The target is isoform X3 of the death domain-containing protein CRADD, from the channel catfish Ictalurus punctatus. The sequence used may cover only part of the protein: MEPKHRDLLRAQRLHLCEQLVVDETIVQYLYQEDILTEGQVEEIQSQKSNKNKTLLLLSILPNRGPNAFNVFVQSLEQDFPWIKEKLLLLADEDEQDGGRGTELSNTTGEQNSPSACFEATGVSFGDSV

Its binding site is a patch of helices and adjoining loops, where acidic and other polar side chains mix with aromatic ones. The binder is an antibody Fv, which starts as: VH: QVQLVQSGAEVKKPGASVKVSCKASGYSFLKSFIHWVRQAPGQGLEYMGWILPRDGYTNYAQKFQGRVTMTRDTSISTVYMEVRRLRSDDTAVYYCATVYNSDQVWGQGTLVTVSS VL: DIVMTQSPSSLSASVGDRVTITCRASQNEIGYIHWYQHEPGKAPKLLIYANDNLDGGVTSRFSGSGSGTDFTLTISTLQPEDFATYYCLQQNSNLRTFGGGTKVDIK

Predicted structure:
């Protein structure tokens, strides 16, 4: 993973834990596209909470090669297209601003969210922007 | 242009099976999920499940577990949805759908009528 | 697993009225609620995604609100083109469940 993408995911870690639900559309797409190994899929699926699935996924992705960021962003298309678009926007801003990350700030899920990284909510294929 | 084209209407008897096809074009078939949704006459939308075409991985809504099978033929960019042991309450319009470039793309629908 | 109870099942309203449609989840599991507009013979149209976000190109007359198990779609000023059936969709992890729908008749 390119350093700029590592830095972006690190900066967005809390927001991703709050907003992203690591469901089978994400996991199976990352497996199909060779970003996750079978063992890594099992590790993620074994986590008891979405927070832990998300943290584990974010810890694995930086070490999964040069395409890991782009394939991860693409894995969000079916169920989290607004998160996909936000990450793409932030990655483009980092290139223009010399790689300084902007937080993925979205209060959309705040109405039912406790503080910090917690169980995120899921979304259907019909939630495109 | 991205399109999903479904097979034509079918009339079936209770206890039979039906297999609806959904042919994709204009995008990377192997990298996008195909979802299935139905609507019975005078009723709401009902989610059935999805298939990821490259590896054929599927996820079914609990109501359809054991009666529904989704498959694909990657050589012709087509997915199939089969409902077995049809009942009169399986009469519905069946839709395939996907998300491409943040937009939803829907098939035209397939009316399946189960005569009772 | 999760049942979405949508109410009312139908309503009649005049142009200019404020319309409120509710969805209640059977479980307290947190998920995203999406709202769709559906006209017969057309594909469903996404209005509101992830509880309260207006989809691109959708008029600001539509708004979403709610938390926990209770969610609301509001049409602030009903227009003739808003004649349709409205559905909530709950998504929680790998589960997706539509509400029963609300038919809005314009009078």
């Amino acid at each position: 993973m390119e350093p700029k993408h590592r830095d972006l995911l690190r900066a967005q870690r809390l927001h991703l834990c709050e907003q992203l639900v690591v469901d089978e559309t994400i996991v199976q797409y990352l497996y199909q596209e060779d970003i996750l190994t079978e063992g890594q899929v099992e590790e993620i699926q074994s986590q008891k909470s979405n927070k832990n699935k998300t943290l584990l996924l974010l810890s694995i992705l930086p070490n999964r090669g040069p395409n890991a960021f782009n394939v991860f962003v693409q894995s969000l298309e079916q169920d989290f297209p607004w998160i996909k678009e936000k990450l793409l926007l932030l990655a483009d801003e980092d290139e223009q601003d010399g790689g300084r990350g902007t937080e993925l700030s979205n209060t959309t899920g705040e109405q039912n969210s406790p503080s910090a990284c917690f169980e995120a909510t899921g979304v259907s294929f019909g939630d495109s922007v | 242009q991205v399109q999903l084209v479904q097979s034509g209407a079918e009339v079936k008897k209770p206890g039979a099976s039906v297999k609806v096809s959904c042919k994709a074009s204009g995008y990377s078939f192997l990298k996008s999920f195909i979802h299935w949704v139905r609507q019975a006459p005078g009723q709401g939308l009902e989610y059935m499940g999805w298939i990821l075409p490259r590896d054929g991985y599927t996820n079914y809504a609990q109501k359809f577990q054991g009666r529904v099978t989704m498959t694909r033929d990657t050589s012709i960019s087509t997915v199939y949805m089969e409902v077995r042991r049809l009942r009169s309450d399986d009469t519905a319009v069946y839709y395939c759908a996907t998300v491409y470039n943040s937009d939803q793309v829907w098939g035209q629908g397939t009316l399946v009528t189960v005569s009772s | 697993d999760i049942v979405m109870t949508q109410s009312p099942s139908s309503l009649s309203a005049s142009v200019g009225d404020r319309v409120t449609i509710t969805c209640r989840a059977s479980q307290n599991e947190i998920g995203y609620i999406h709202w769709y507009q559906h006209e017969p013979g057309k594909a469903p149209k996404l209005l509101i995604y992830a509880n309260d976000n207006l989809d691109g190109g959708v008029t600001s007359r539509f708004s979403g609100s709610g938390s926990g198990t209770d969610f609301t779609l509001t049409i602030s000023t009903l227009q003739p083109e808003d004649f349709a059936t409205y559905y909530c969709l709950q998504q929680n992890s790998n589960l997706r469940t539509f509400g029963g729908g609300t038919k809005v008749d314009i009078k």

Heavy-chain residues carry the prefix H:, light-chain residues L:, and target residues none, with numbering sequential along each chain. Every structure and change in binding here is a prediction, and nothing has been measured. Each variant is built on the running best and compared with it.

What happens with lysine in place of H:Val99, in CDR-H3? The modelled interface deteriorates. Valine rests against Glu77 and Gln78. Lysine keeps the backbone hydrogen bond to Gln78 but loses touch with Glu77, while H:Ser32 and H:His35 lose their bonds to Gln78. A long, charged side chain probably disturbs this polar network, despite the acid nearby.

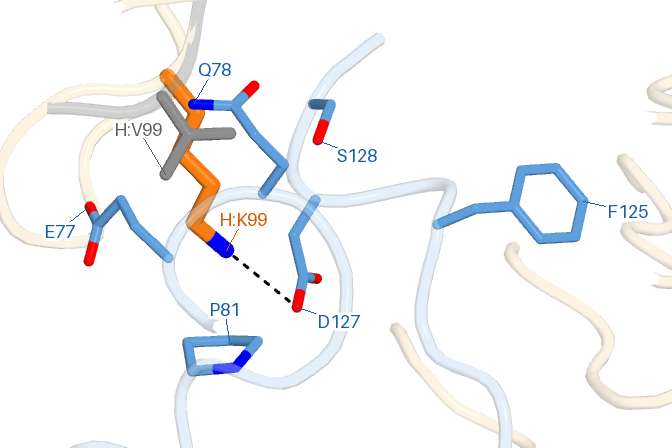
Lysine (orange) in place of H:Val99 (gray), with target residues in blue, including Glu77 and Gln78. These views use one predicted model apiece and draw its polar contacts as dashes; only those that persist from model to model count as bonds in the text.

What about tryptophan in place of L:Asp55, with serine in place of L:Arg96? The pair makes the modelled interface deteriorate. Tryptophan gives CDR-L2 new contact with Ser113, Pro114 and Ser115, but CDR-L3 loses arginine's salt bridges to Asp23 and Asp79, and the antibody repositions. Leaving those acids without their positive partner is a plausible cost, though neither mutation is tested alone.

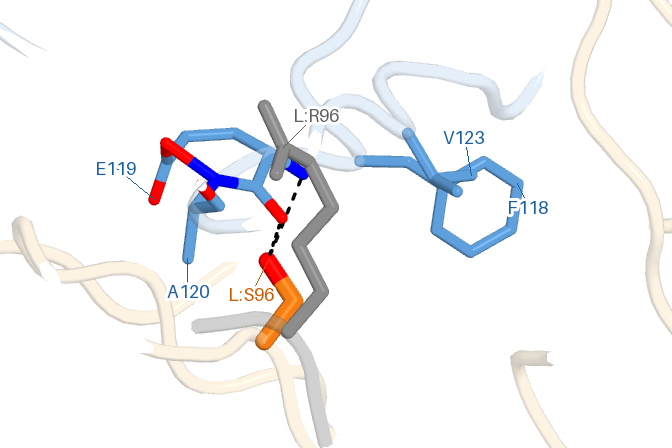
Serine in place of L:Arg96 near Glu119 and Val123, with the old binder overlaid on the new pose.

How does the design respond to alanine in place of H:Leu52 and tyrosine in place of L:Ala50? The modelled interface deteriorates sharply, and no reliable binding arrangement emerges. Beforehand, the CDR-H2 leucine lies across Gln28, Tyr29 and Gln32, and the CDR-L2 alanine meets Trp82. Shrinking the first could leave a gap and enlarging the second could cause crowding, but neither idea can be checked here.

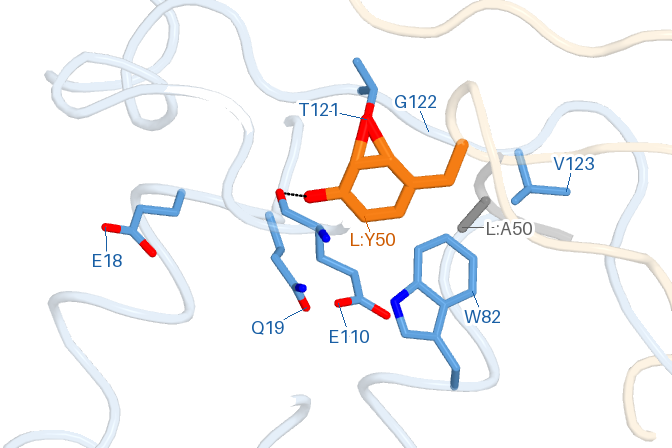
Tyrosine in place of L:Ala50, with Glu18, Gln19 and Trp82.

What follows from valine in place of H:Arg54 and lysine in place of L:Gly31? There is a large deterioration in the modelled interface. In CDR-H2, valine still touches Gln32 but lacks arginine's hydrogen bond to it and its salt bridge to Glu33. In CDR-L1, lysine reaches Gln19, Val21 and the Glu18 backbone. The antibody moves, and CDR-H1 loses contacts with Tyr29, Gln32 and Gln78. That wider disruption may outweigh the local gains, whichever mutation causes it.

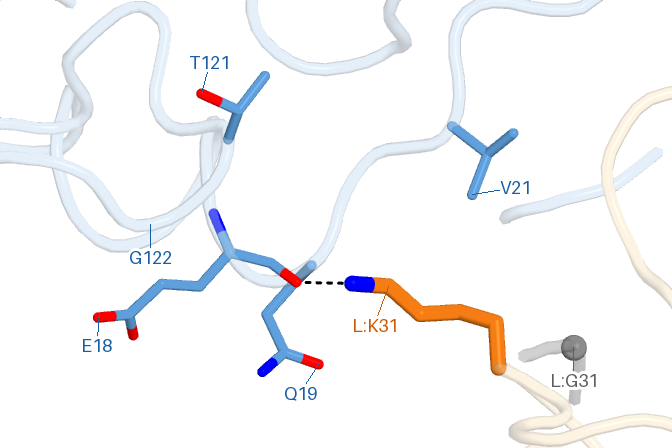
Lysine in place of L:Gly31, with Glu18, Gln19 and Val21.

What does alanine in place of H:Thr98 do? The modelled interface deteriorates. This CDR-H3 threonine only grazes Gln78, and alanine makes no lasting contact. As the antibody resettles, H:Ser102 gains a bond to Glu77 and H:Ser32 loses its bond to Gln78. Threonine may therefore matter indirectly, by supporting the loop.

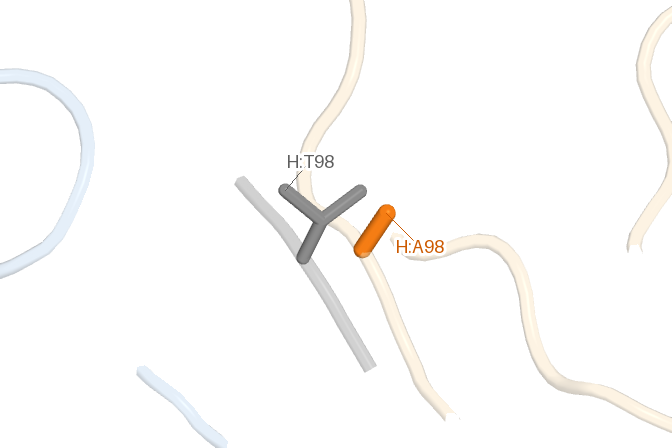
Alanine in place of H:Thr98, with the old binder overlaid on the new pose and no target residue close enough to draw.

How about glycine in place of H:Arg54, with valine in place of H:Tyr100? The modelled interface improves, and this becomes the running best. Glycine gives up the Glu33 salt bridge and bonds to Gln32 through its own backbone. In CDR-H3, valine just brushes Glu77, as tyrosine did. Glycine's flexibility may suit the CDR-H2 turn, but the contacts do not settle which mutation helps. That salt bridge, at least, appears dispensable.

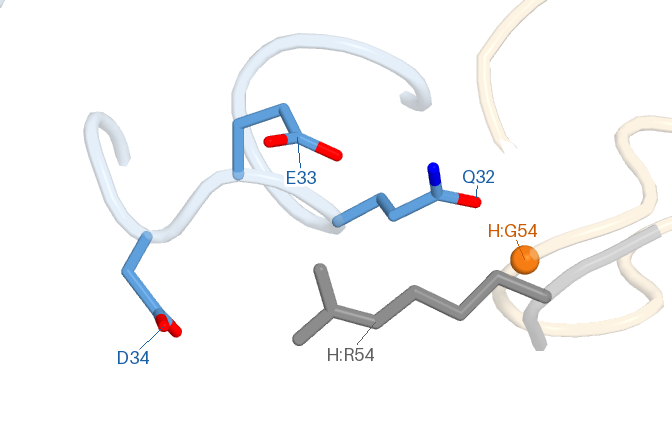
Glycine in place of H:Arg54, with Gln32, Glu33 and Asp34.

What is the effect of glutamine in place of L:Tyr32? It makes the modelled interface deteriorate. The CDR-L1 tyrosine hydrogen-bonds to the Gln19 backbone and lies against Gln19, Phe80 and Trp82. Glutamine keeps only the Trp82 contact. Although it can form hydrogen bonds, it probably cannot replace a broad ring beside these aromatic residues.

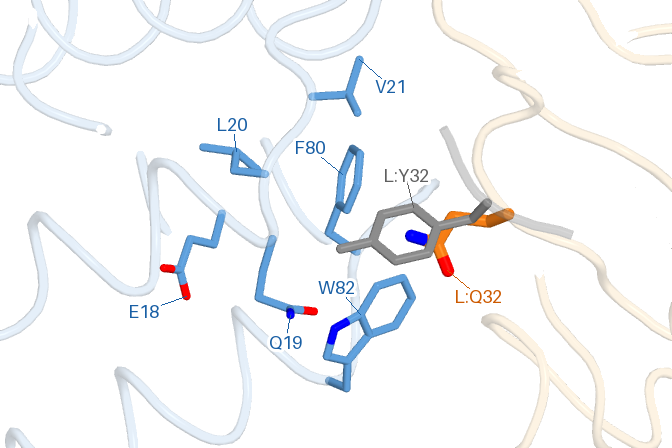
Glutamine in place of L:Tyr32, with Gln19, Phe80 and Trp82.

What comes of methionine in place of H:Phe33 and threonine in place of H:Ser102? Together they cause the modelled interface to deteriorate. In CDR-H1, methionine retains phenylalanine's contacts with Thr25 and Gln78 but misses Tyr29. In CDR-H3, threonine preserves the hydrogen bond to Glu85 and adds packing against it and Pro81. The lost ring is a reasonable suspect, though the antibody also moves and the effects cannot be separated.

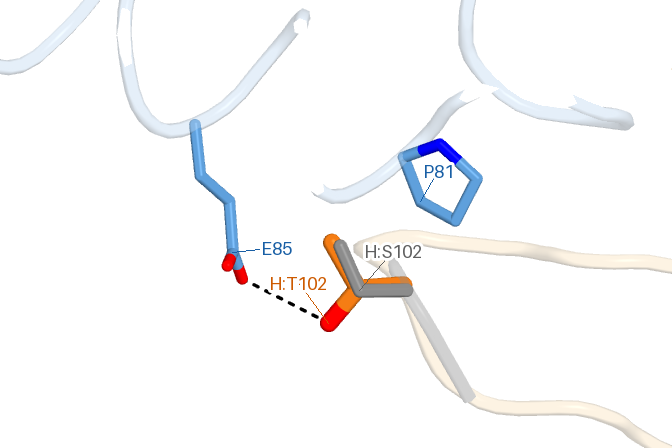
Threonine in place of H:Ser102, with Pro81 and Glu85.

And histidine in place of H:Phe33? The modelled interface improves, so histidine joins the running best. It touches Thr25, Tyr29 and Gln78 as phenylalanine does, and adds a hydrogen bond to the Thr25 backbone. The antibody adjusts, and H:Ser102 gains a backbone bond to Glu77. A ring containing nitrogen seems well suited here because it offers both a flat surface and a polar partner.

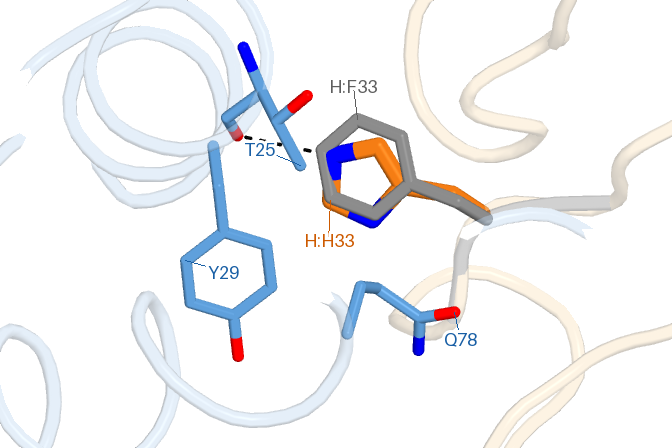
Histidine in place of H:Phe33 among Thr25, Tyr29 and Gln78, with the old binder overlaid on the new pose.

How does phenylalanine in place of H:Val105 fare? The modelled interface is essentially unchanged, and valine stays. The antibody shifts, but neither side chain at this CDR-H3 position holds a steady contact with the target, so the added bulk apparently has nothing to grip.

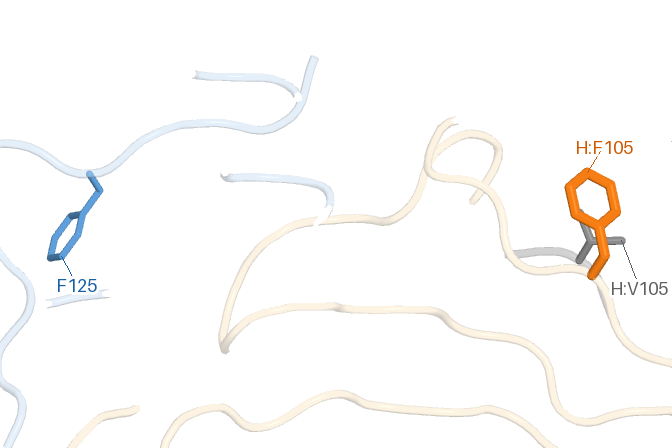
Phenylalanine in place of H:Val105, with Phe125.

What happens with threonine in place of H:Asp55 and histidine in place of L:Gln91? The modelled interface improves, and both mutations enter the running best. In CDR-H2, threonine keeps aspartate's packing and backbone bond with Gln32. In CDR-L3, histidine retains the Asp79 contact, reaches Phe80 and hydrogen-bonds to Asp23, as the antibody settles differently. The new contacts point toward histidine, but removing a negative charge near an acidic target could also help.

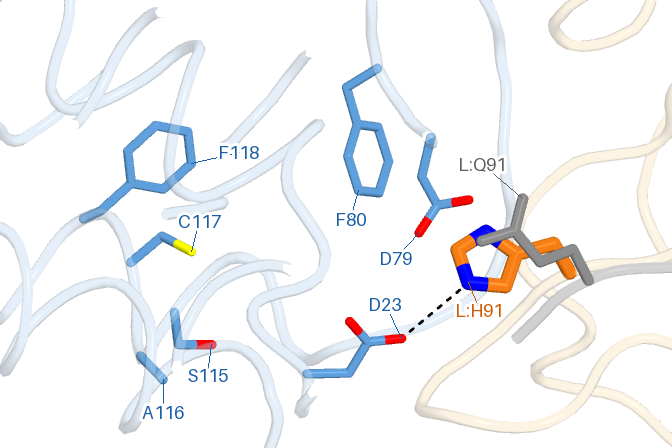
Histidine in place of L:Gln91, with Asp23, Asp79 and Phe80.

What about leucine in place of H:Asn101, with lysine in place of L:Arg96? The modelled interface holds level, and neither is kept. The CDR-H3 residue bonds to Glu77 through its backbone, which leucine can do equally well. Lysine maintains the Asp79 salt bridge, although arginine's bond to Thr25 disappears and L:Asn94 lets go of Asp23. Preserving the positive charge may be what counts most.

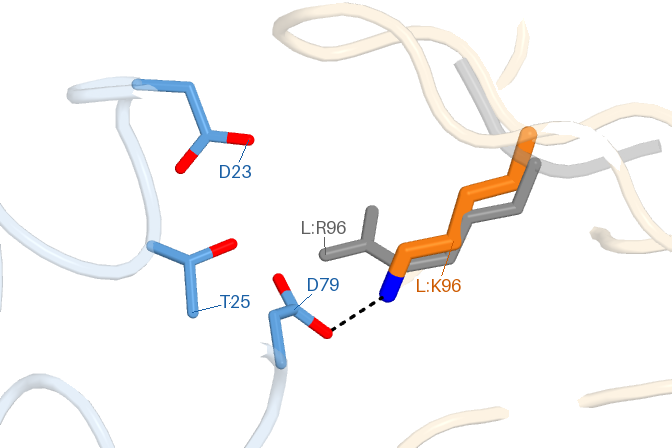
Lysine in place of L:Arg96, with Asp23, Thr25 and Asp79.

What results from phenylalanine in place of H:His33 and threonine in place of H:Val99? The modelled interface deteriorates severely. Phenylalanine keeps the ring contacts but cannot bond to the Thr25 backbone. Threonine holds the backbone bond to Gln78, loses valine's packing and bonds to the Ser128 and Val129 backbone. The antibody moves, breaking bonds from H:His35 to Gln78 and from H:Trp50 to Thr25. Undoing the earlier histidine gain probably contributes, but may not explain the whole drop.

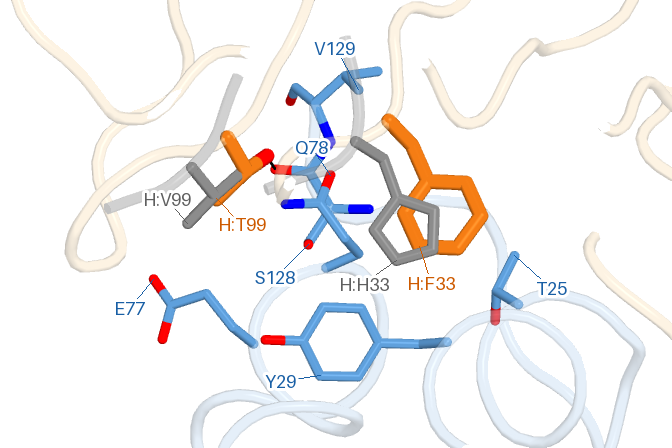
Phenylalanine in place of H:His33 and threonine in place of H:Val99, with Thr25, Tyr29, Glu77 and Gln78.

How does threonine in place of H:Val99 behave alongside lysine in place of L:Arg96? The modelled interface stays about the same, as does the running best. Despite some repositioning, threonine reproduces valine's contacts with Glu77 and Gln78, probably because their branched shapes are alike. Lysine again keeps the Asp79 salt bridge, while the Thr25 bond and L:Asn94's hold on Asp23 go. Threonine thus seems tolerable with H:His33 present.

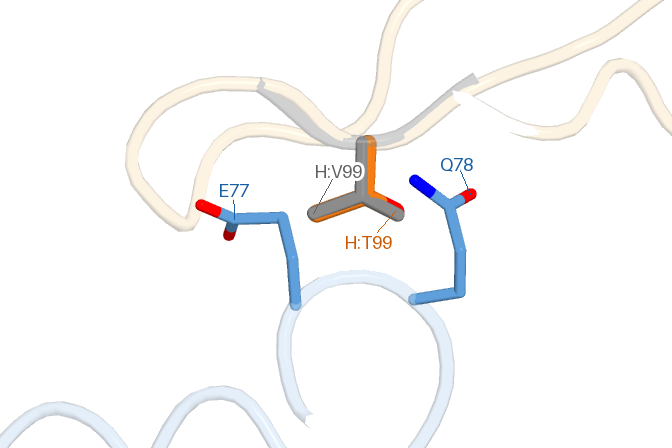
Threonine in place of H:Val99, with Glu77 and Gln78.

What does asparagine in place of H:Trp50 bring? A deterioration of the modelled interface. The CDR-H2 tryptophan spans Glu24, Thr25 and Gln28 and hydrogen-bonds to Thr25, whereas asparagine scarcely reaches Thr25. The antibody shifts, parting H:His33 from Tyr29 and L:Asn94 from Asp23. The large ring probably both covers this helix and steadies neighbouring contacts.

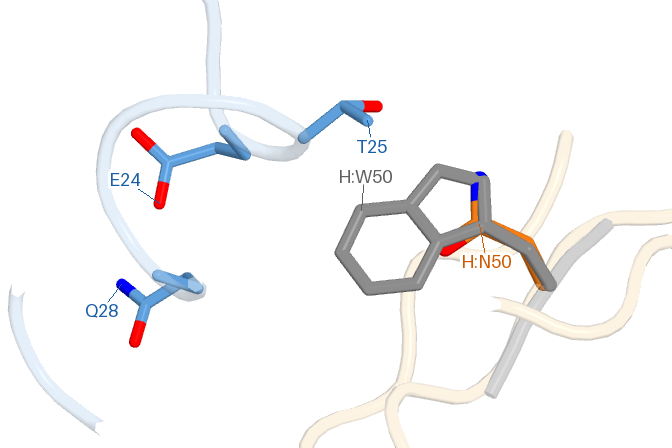
Asparagine in place of H:Trp50, with Glu24, Thr25 and Gln28.

What is the effect of leucine in place of L:Asp52? The modelled interface shows no clear change, and aspartate stays. Neither residue at this CDR-L2 position has lasting contact with the target, which likely explains why swapping a charge for a hydrophobic group matters little.

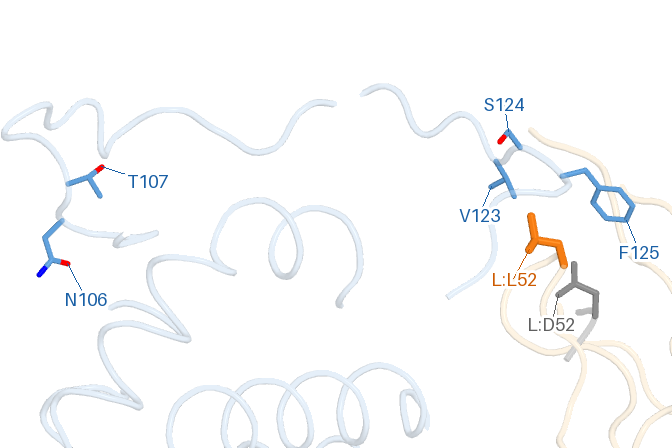
Leucine in place of L:Asp52, with Val123, Ser124 and Phe125.

The best design overall carries H:His33, H:Gly54, H:Thr55, H:Val100 and L:His91. Its interface is confidently modelled, and its predicted binding is far better than the starting antibody's. Its sequence is: VH: QVQLVQSGAEVKKPGASVKVSCKASGYSFLKSHIHWVRQAPGQGLEYMGWILPGTGYTNYAQKFQGRVTMTRDTSISTVYMEVRRLRSDDTAVYYCATVVNSDQVWGQGTLVTVSS VL: DIVMTQSPSSLSASVGDRVTITCRASQNEIGYIHWYQHEPGKAPKLLIYANDNLDGGVTSRFSGSGSGTDFTLTISTLQPEDFATYYCLQHNSNLRTFGGGTKVDIK

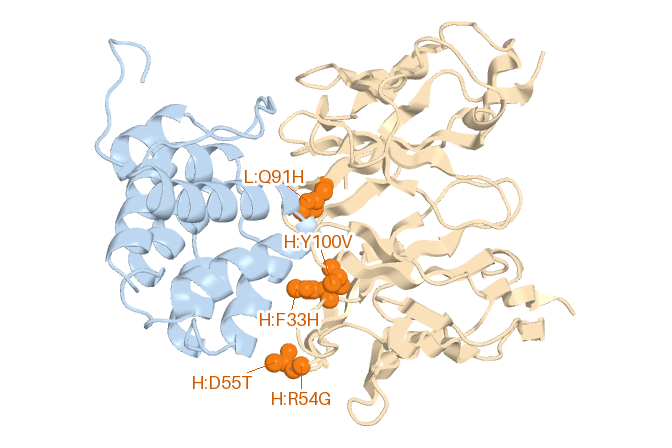
The whole final complex, with the target pale blue, the binder pale orange and side chains that differ from the start as orange spheres.

The predictions favor rings that also form hydrogen bonds: H:His33 and H:Trp50 on the helix around Thr25, and L:Tyr32 beside Gln19, Phe80 and Trp82. L:His91 fits that pattern at Asp23 and Phe80, though it is only tested together with H:Thr55. They also favor a positive residue at L:96 facing Asp79, and a compact, branched one at H:99 that leaves H:Ser32 and H:His35 bonded to Gln78. With evidence only from paired mutations, they lean toward glycine at H:54, leucine at H:52 and a small residue at L:50.

The modelled results argue against removing those rings, putting lysine at H:99 or trimming H:Thr98. They show little gain from hydrophobic additions at positions without steady contact, and none from variants that reach further along the target's tail while giving up contacts around Thr25, Gln78 and Asp79.